# Side-chain replacements in a minibinder against a Demequina transcriptional regulator

A tyrosine on a β-strand was the most distinctive residue of the site studied on the target, an FMN-binding negative transcriptional regulator from Demequina. The site also held small hydrophobic residues and several helical arginines.

Target sequence: MYVPRFNVMQADAVREFVSAVGAAQLVTVGRDGAPQATQVPILWHAGVVEAHLALQNPHVEHLQDGQEALLIVAGPQAYVTPRWYAAKERHGRVVPTWNYSTVQLRGTVTVKRDLEWLRRSVTRLSDAHESHEPQPWGVDEAPEAFIDGQLRGVVGVEIAVTEVYAKDKLSQNKSATDRAVVMDGLAARGGESAAVADRMRSHEEETHRGRSERGDS

Starting minibinder, of 66 residues: MYHYKLTPEEVEVNRAVYRAAIRRAERAGPRGAQRVYREADDALEYARQRYPTAEEQRRYLSPFMR

Modelled complex:
Amino acid sequence: MYVPRFNVMQADAVREFVSAVGAAQLVTVGRDGAPQATQVPILWHAGVVEAHLALQNPHVEHLQDGQEALLIVAGPQAYVTPRWYAAKERHGRVVPTWNYSTVQLRGTVTVKRDLEWLRRSVTRLSDAHESHEPQPWGVDEAPEAFIDGQLRGVVGVEIAVTEVYAKDKLSQNKSATDRAVVMDGLAARGGESAAVADRMRSHEEETHRGRSERGDS
Amino acid sequence: MYHYKLTPEEVEVNRAVYRAAIRRAERAGPRGAQRVYREADDALEYARQRYPTAEEQRRYLSPFMR
Repeated sequence: MYVPRFNVMQADAVREFVSAVGAAQLVTVGRDGAPQATQVPILWHAGVVEAHLALQNPHVEHLQDGQEALLIVAGPQAYVTPRWYAAKERHGRVVPTWNYSTVQLRGTVTVKRDLEWLRRSVTRLSDAHESHEPQPWGVDEAPEAFIDGQLRGVVGVEIAVTEVYAKDKLSQNKSATDRAVVMDGLAARGGESAAVADRMRSHEEETHRGRSERGDS
Repeated sequence: MYHYKLTPEEVEVNRAVYRAAIRRAERAGPRGAQRVYREADDALEYARQRYPTAEEQRRYLSPFMR
């Protein structure tokens, strides 16, 4: 019996995924027990996440040092219709689902209000994204006083990561025939559905590289 | 599903590597910084998988903490 390797997301693929998405929902729970969430660009290196929020965002009033935070890094997601499955034609024992990829980082917050820290953090974040550009833009190309003015309007967070959870739900429990029809259907939809299909193909290629299709298990 | 949880001591190891990586990346400039981060991240991942205690991880990671 051939059993595919259960590879929901490799360790190095987790960091590449987070870097490629480049942003997360920052979730905290304040003293009033209400959760707060803000979509923020993130930088994750060496177990520390850096981000910043607009000072006017009400979420800032609920941030405090030592607070637990959850970062939700959402990848592409798509509905999978059971209409595509070969089993639908045979016996109908099929149900709909969603395919998706996600990383969750949990950690401890340190609030950062120092302008030097904020300038260095924003520079690190822009340099990471600009590293792919033929002519990278740098923070030093803007007037210093203008940058300082912008930085006074934000609050930074430094998050010491304590826990990582990563999941690919990509029809891995389906037959090769059913996975192929799902990939084709999602690709034909385009957009985010096609991005899910691309991730499914990457998983198929990794599985096939690692194992023959022969039945000698 | 990929999942791990760090002890407080392992978090402090990660923070020490992070501080050093930031300094090295700033010296390397934008074109060299991403390699510095990748090397630090790879070393941390290797140490976490190979060594069960923060003490052992710190010994392996000592070159990445300055």

The binder laid its N-terminal strand along target Thr162 to Tyr165 and set two helices against the adjoining surface. All structures and outcomes here were computed, with no affinity measurement behind them. Throughout, replaced residues belong to the binder and their contact partners to the target. Each mutant was made from, and compared with, the best design so far, called the reference.

1. His3, in the strand against target Tyr165, was changed to Val. This rendered the binder more potent in the prediction, and the mutant became the reference. Val3 touched target Ala11, Val14, Val164, Tyr165 and Ala166, with a backbone hydrogen bond to Val164. The strand probably settled differently, letting valine cover this hydrophobic patch.

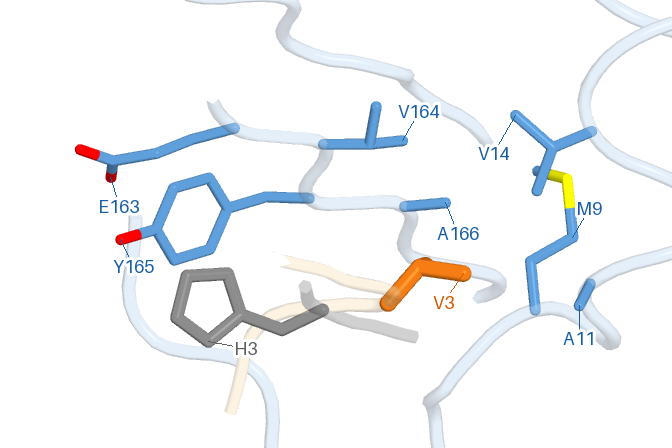
His3 to Val, with the old side chain gray, the new one orange, and target residues including Ala11, Val14 and Tyr165 blue. In every panel, a dashed line is a polar contact in that particular model; only those that persist from model to model count as bonds in the text.

2. Binder Arg15, which grazed target Ala160 from the first helix, was changed to Gln. As a result, predicted affinity fell sharply. Gln15 found no lasting partner, the binder shifted, and its Tyr18 lost a hydrogen bond to target Glu50. The shift may have mattered more than the arginine's own marginal contact.

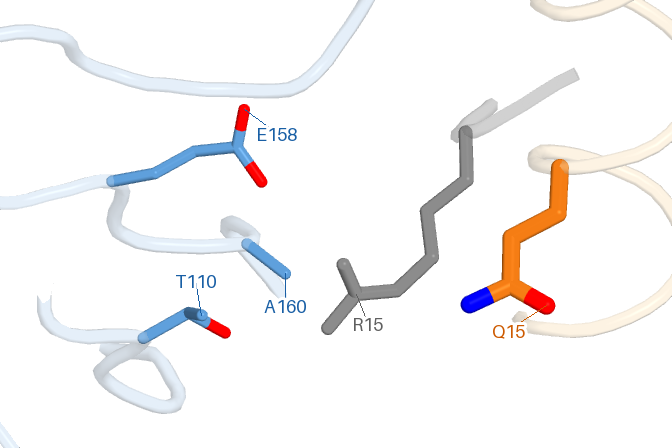
Binder Arg15 to Gln, near target Glu158 and Ala160.

3. Val3 to Asn, at the hydrophobic patch, was combined with Glu45 to Lys, at a second-helix salt bridge to target Arg15. The predicted consequence was greatly weakened binding. Asn3 touched target Tyr165 and bonded to the Ala166 backbone, while Lys45 only brushed Ala11. Both lost hydrophobic packing and the broken salt bridge could have contributed.

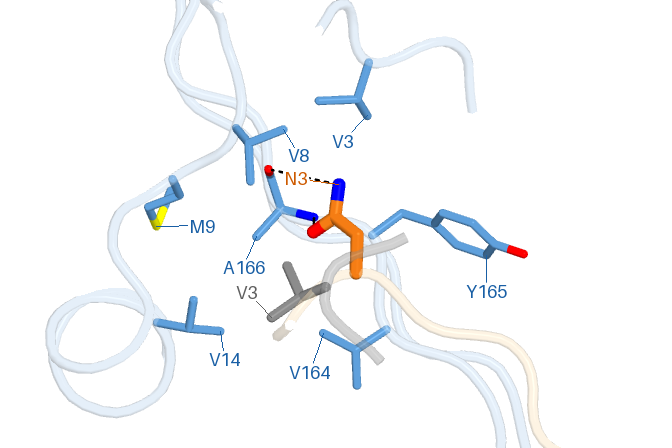
Val3 to Asn, with target Val14, Tyr165 and Ala166.

4. Met1 to Val and Tyr2 to Met were made together. Met1 had touched target Val3, Arg5 and Val8, and Tyr2 had rested on Tyr165. Against the reference, modelled binding was far weaker. Val1 lost Arg5 and moved its backbone hydrogen bond from target Val3 to Ala166, while Met2 stayed on Tyr165. The N-terminus may have fitted less well, though neither replacement was isolated.

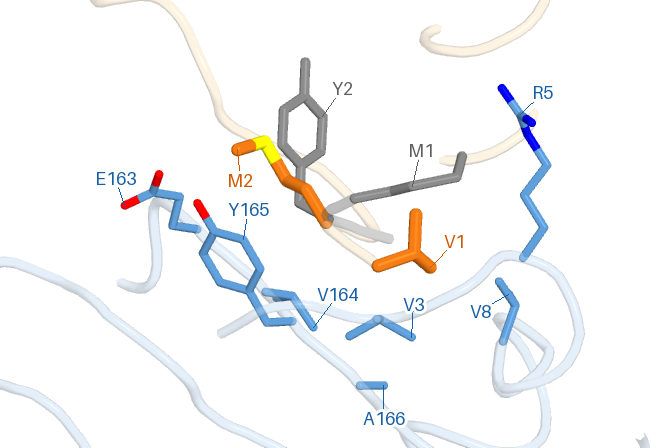
Met1 to Val and Tyr2 to Met, with target Val3, Arg5, Val8 and Tyr165.

5. Val3 to His, again at the patch, accompanied Val13 to Leu, at a first-helix position without steady target contact. The complex was predicted to be much less tight than the reference. His3 kept only target Tyr165, and Leu13 remained unengaged. Withdrawal from the patch was a plausible cause, but an effect of the leucine could not be excluded.

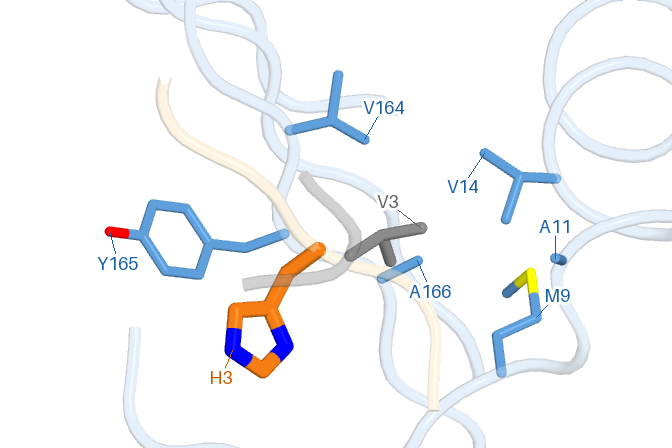
Val3 to His, with target Ala11, Val14 and Tyr165.

6. Glu26, salt-bridged from the first helix to target Arg120 and Arg124, was changed to Arg. This replacement weakened computed binding. Arg26 lay close to Arg120, suggesting repulsion between like charges.

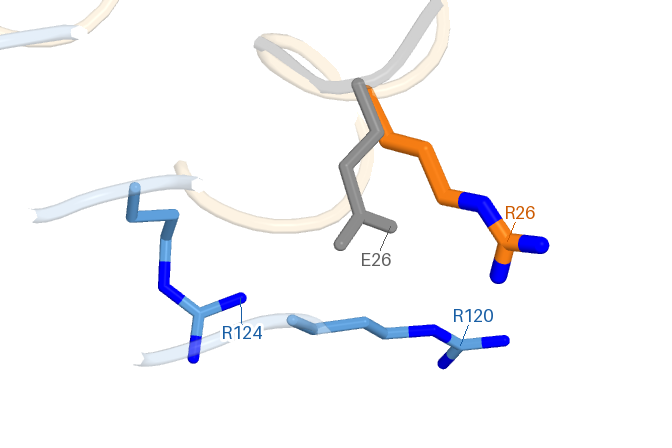
Glu26 to Arg, beside target Arg120 and Arg124.

7. Tyr2 to His, Ile22 to Tyr and Gln49 to Glu altered residues that had respectively touched target Tyr165, leaned on Arg124 and grazed Ala11. Together they rendered the binder far less potent in the prediction. The mutant could not be placed reliably on the target, so contacts offered no explanation.

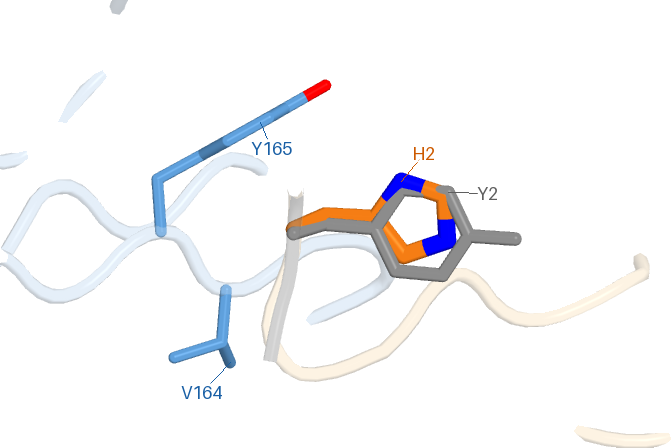
Tyr2 to His, with target Val164 and Tyr165.

8. Gly32 to Asn and Glu45 to Asp both lay in the second helix, where Gly32 had no steady partner and Glu45 paired with target Arg15. As a result of the pair, predicted affinity increased, and this mutant became the reference. Asn32 stayed unengaged, whereas Asp45 kept the salt bridge and also packed against Arg15. Binder Asn14, Arg15 and Tyr18 gained packing on target Gly47, Ala160 and His45, respectively. The shorter acid may have fitted more closely, or removing glycine may have steadied the helix.

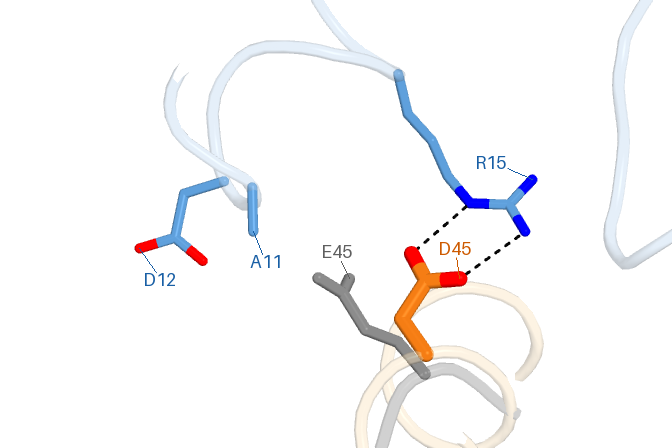
Glu45 to Asp, with target Ala11, Asp12 and Arg15.

9. Leu6 to Thr, Glu26 to Asp and Pro30 to Asn were combined. Leu6 had paired with target Thr162, Glu26 had bridged Arg120 and Arg124, and Pro30 had skimmed Asp127. The consequence was much weaker modelled binding. Thr6 kept the backbone hydrogen bond and Asn30 rested on Asp127, but Asp26 scarcely reached Arg120. Binder Val11, Asn14 and Arg15 also lost their packing, so the first helix had perhaps loosened.

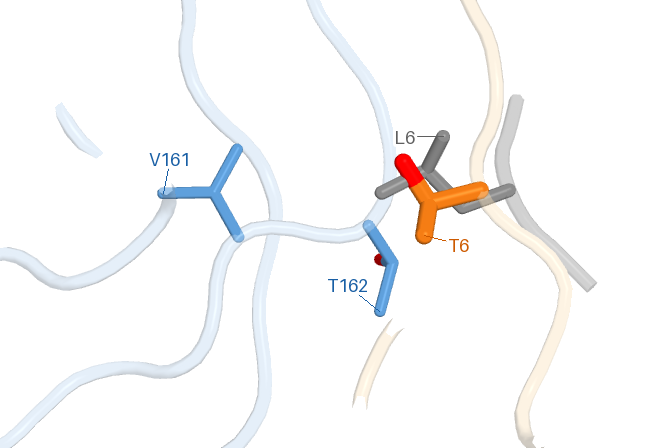
Leu6 to Thr, with target Val161 and Thr162.

10. Val3, which in this reference touched only target Tyr165, was changed to His on its own. Against the reference, predicted binding was about equivalent, and valine was retained. His3 packed against and hydrogen-bonded to target Glu163 and Tyr165. With binder Tyr2 now occupying the hydrophobic patch, valine had presumably lost its earlier advantage.

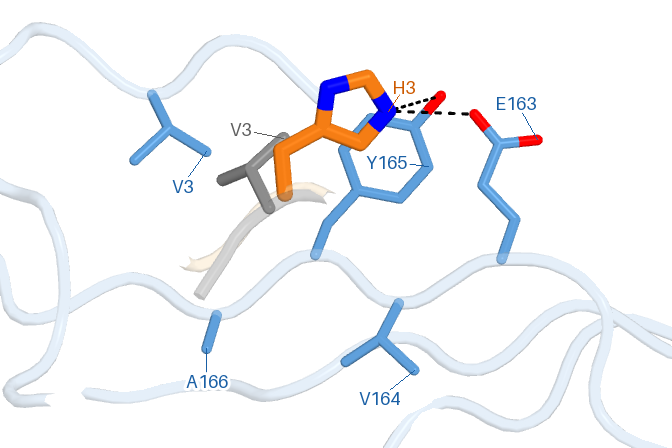
Val3 to His, with target Glu163 and Tyr165.

11. Val3, still against target Tyr165, was changed to Phe. The modelled complex was about as tight as the reference, which was kept. Phe3 also touched only Tyr165, so its larger ring apparently added little.

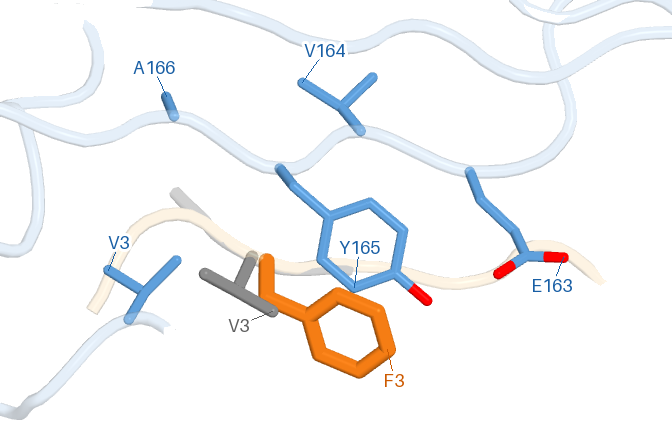
Val3 to Phe, along target Glu163 to Ala166.

12. Tyr2, which covered target Ala11, Val14, Val164 and Ala166 and shared a backbone hydrogen bond with Ala166, was changed to Val. This left predicted binding about as it was, and tyrosine was retained. Val2 made only glancing contact with target Glu163, Val164 and Tyr165. The contacts did not explain why the loss was tolerated.

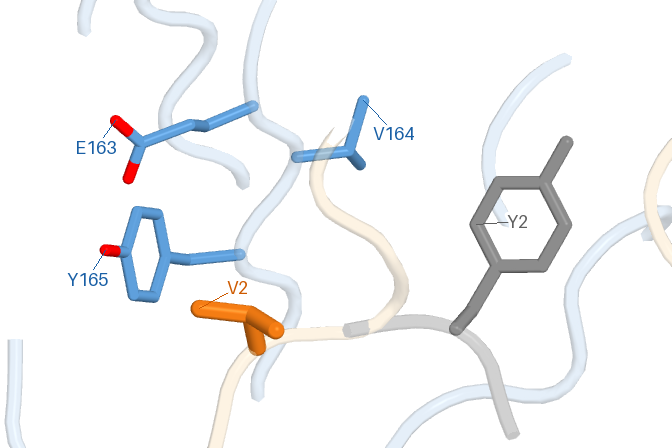
Tyr2 to Val near target Glu163 to Tyr165, with the old binder laid onto the new pose.

13. Tyr4 to Ala, Glu26 to Gln and Asp45 to Asn were made together. Tyr4 had paired with and packed against target Val164, Glu26 had bridged Arg120 and Arg124, and Asp45 had bridged Arg15. The replacements rendered the binder far less potent in the prediction. No dependable pose emerged, so any role for the missing ring or neutralized acids remained conjecture.

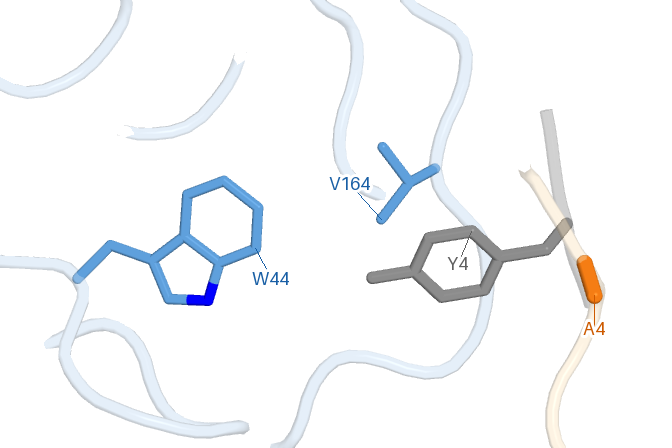
Tyr4 to Ala near target Trp44 and Val164, with the mutant laid onto the earlier design's pose.

14. Asn14, in the first helix against target Gly47, was changed to Trp. As a result, computed affinity decreased. Trp14 reached no additional partner, and its bulk may have been awkward so near the target loop.

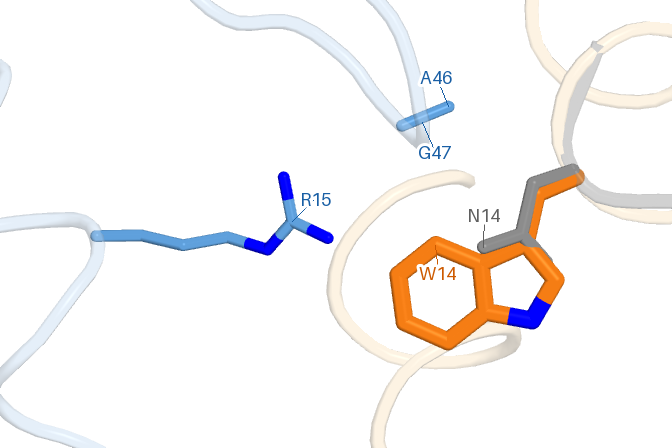
Asn14 to Trp, with target Arg15, Ala46 and Gly47.

15. Val3 to His, Arg15 to Gln and Tyr46 to Glu were combined in the binder. The first two positions had touched target Tyr165 and Ala160, while Tyr46, in the second helix, had no steady partner. The predicted consequence was strengthened binding, and the mutant became the reference. His3 added packing and a hydrogen bond with target Glu163, Gln15 lay on Ala160, and Glu46 remained unengaged. No single replacement could be credited. Glutamine had been costly in the second mutant, so its effect probably depended on the surrounding sequence.

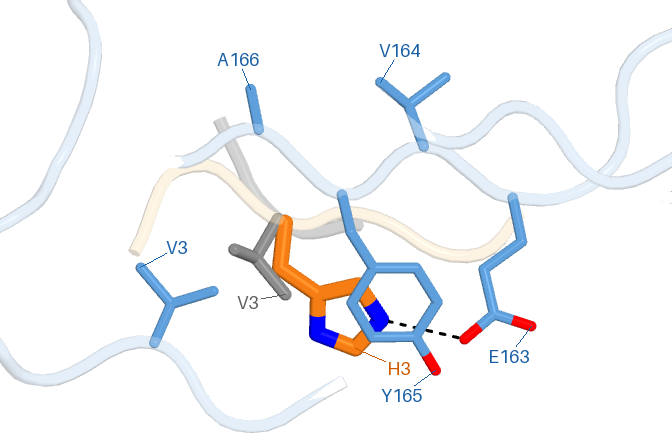
Val3 to His, beside target Glu163 and Tyr165.

16. Glu26, still paired with target Arg120 and Arg124, was changed to Pro. Against the reference, modelled binding was roughly equivalent, and glutamate was kept. Pro26 had no lasting target contact. The salt bridges thus seemed dispensable here, consistent with repulsion having caused the earlier penalty for arginine.

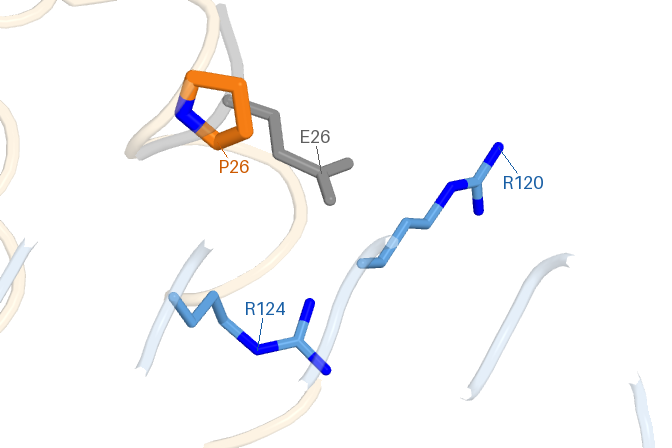
Glu26 to Pro, with target Arg120 and Arg124.

17. Lys5 to Asn and Val11 to Tyr altered a strand residue lying on target Glu163 and a first-helix residue lying on Thr162. The complex was predicted to be much less tight than the reference. Its arrangement was too uncertain to assign contacts, although a tyrosine might have crowded the space beside the paired strands.

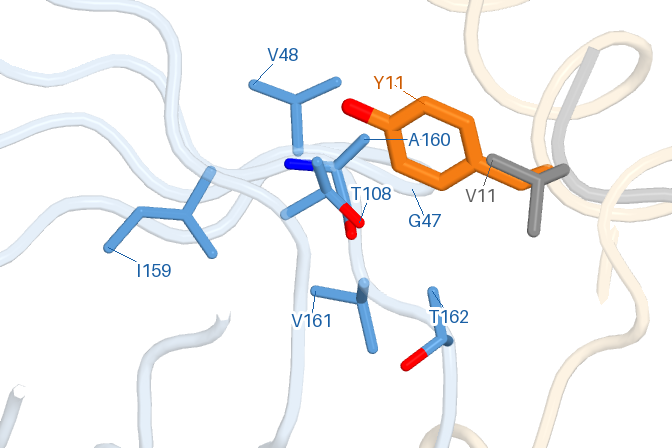
Val11 to Tyr near target Val48, Ala160 and Thr162, with the mutant laid onto the earlier design's pose.

The fifteenth mutant was the best design overall, with a confidently modelled interface and far better predicted binding than the start. It carried Arg15 to Gln, Gly32 to Asn, Glu45 to Asp and Tyr46 to Glu, position 3 having returned to histidine.

Final sequence: MYHYKLTPEEVEVNQAVYRAAIRRAERAGPRNAQRVYREADDALDEARQRYPTAEEQRRYLSPFMR

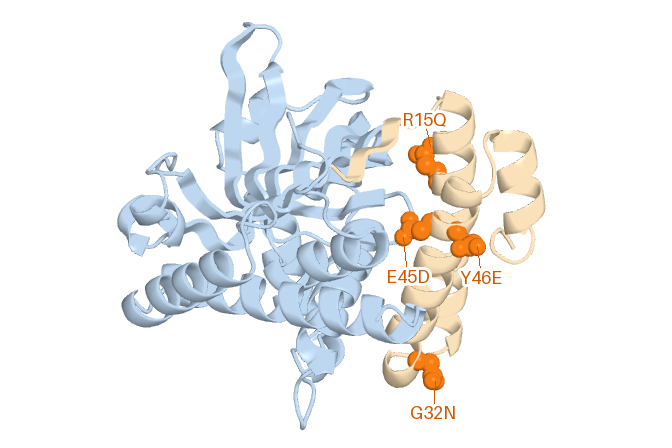
The final complex, with the target pale blue, the binder pale orange, and side chains that differ from the start as orange spheres.

The predictions favored a binder whose strand paired through the backbones of residues 2, 4 and 6 with target Ala166, Val164 and Thr162. Side chains there had some freedom: in the later background, position 3 accepted Val, His or Phe, and position 2 accepted Tyr or Val. From the helices, the favored design offered Val11 to target Thr162, aromatic Tyr18 and Tyr37 to His45, and acidic Asp41 and Asp45 to Arg15, although positions 18, 37 and 41 were never varied.

The predictions disfavored a positive charge at binder position 26, facing target Arg120 and Arg124, without strictly requiring an acid there, and they disfavored bulky tryptophan at position 14. Shrinking binder Tyr4 or Leu6, enlarging Val11 or Ile22, replacing Met1 or removing the acid at position 45 also looked risky, though each was tried only alongside other replacements.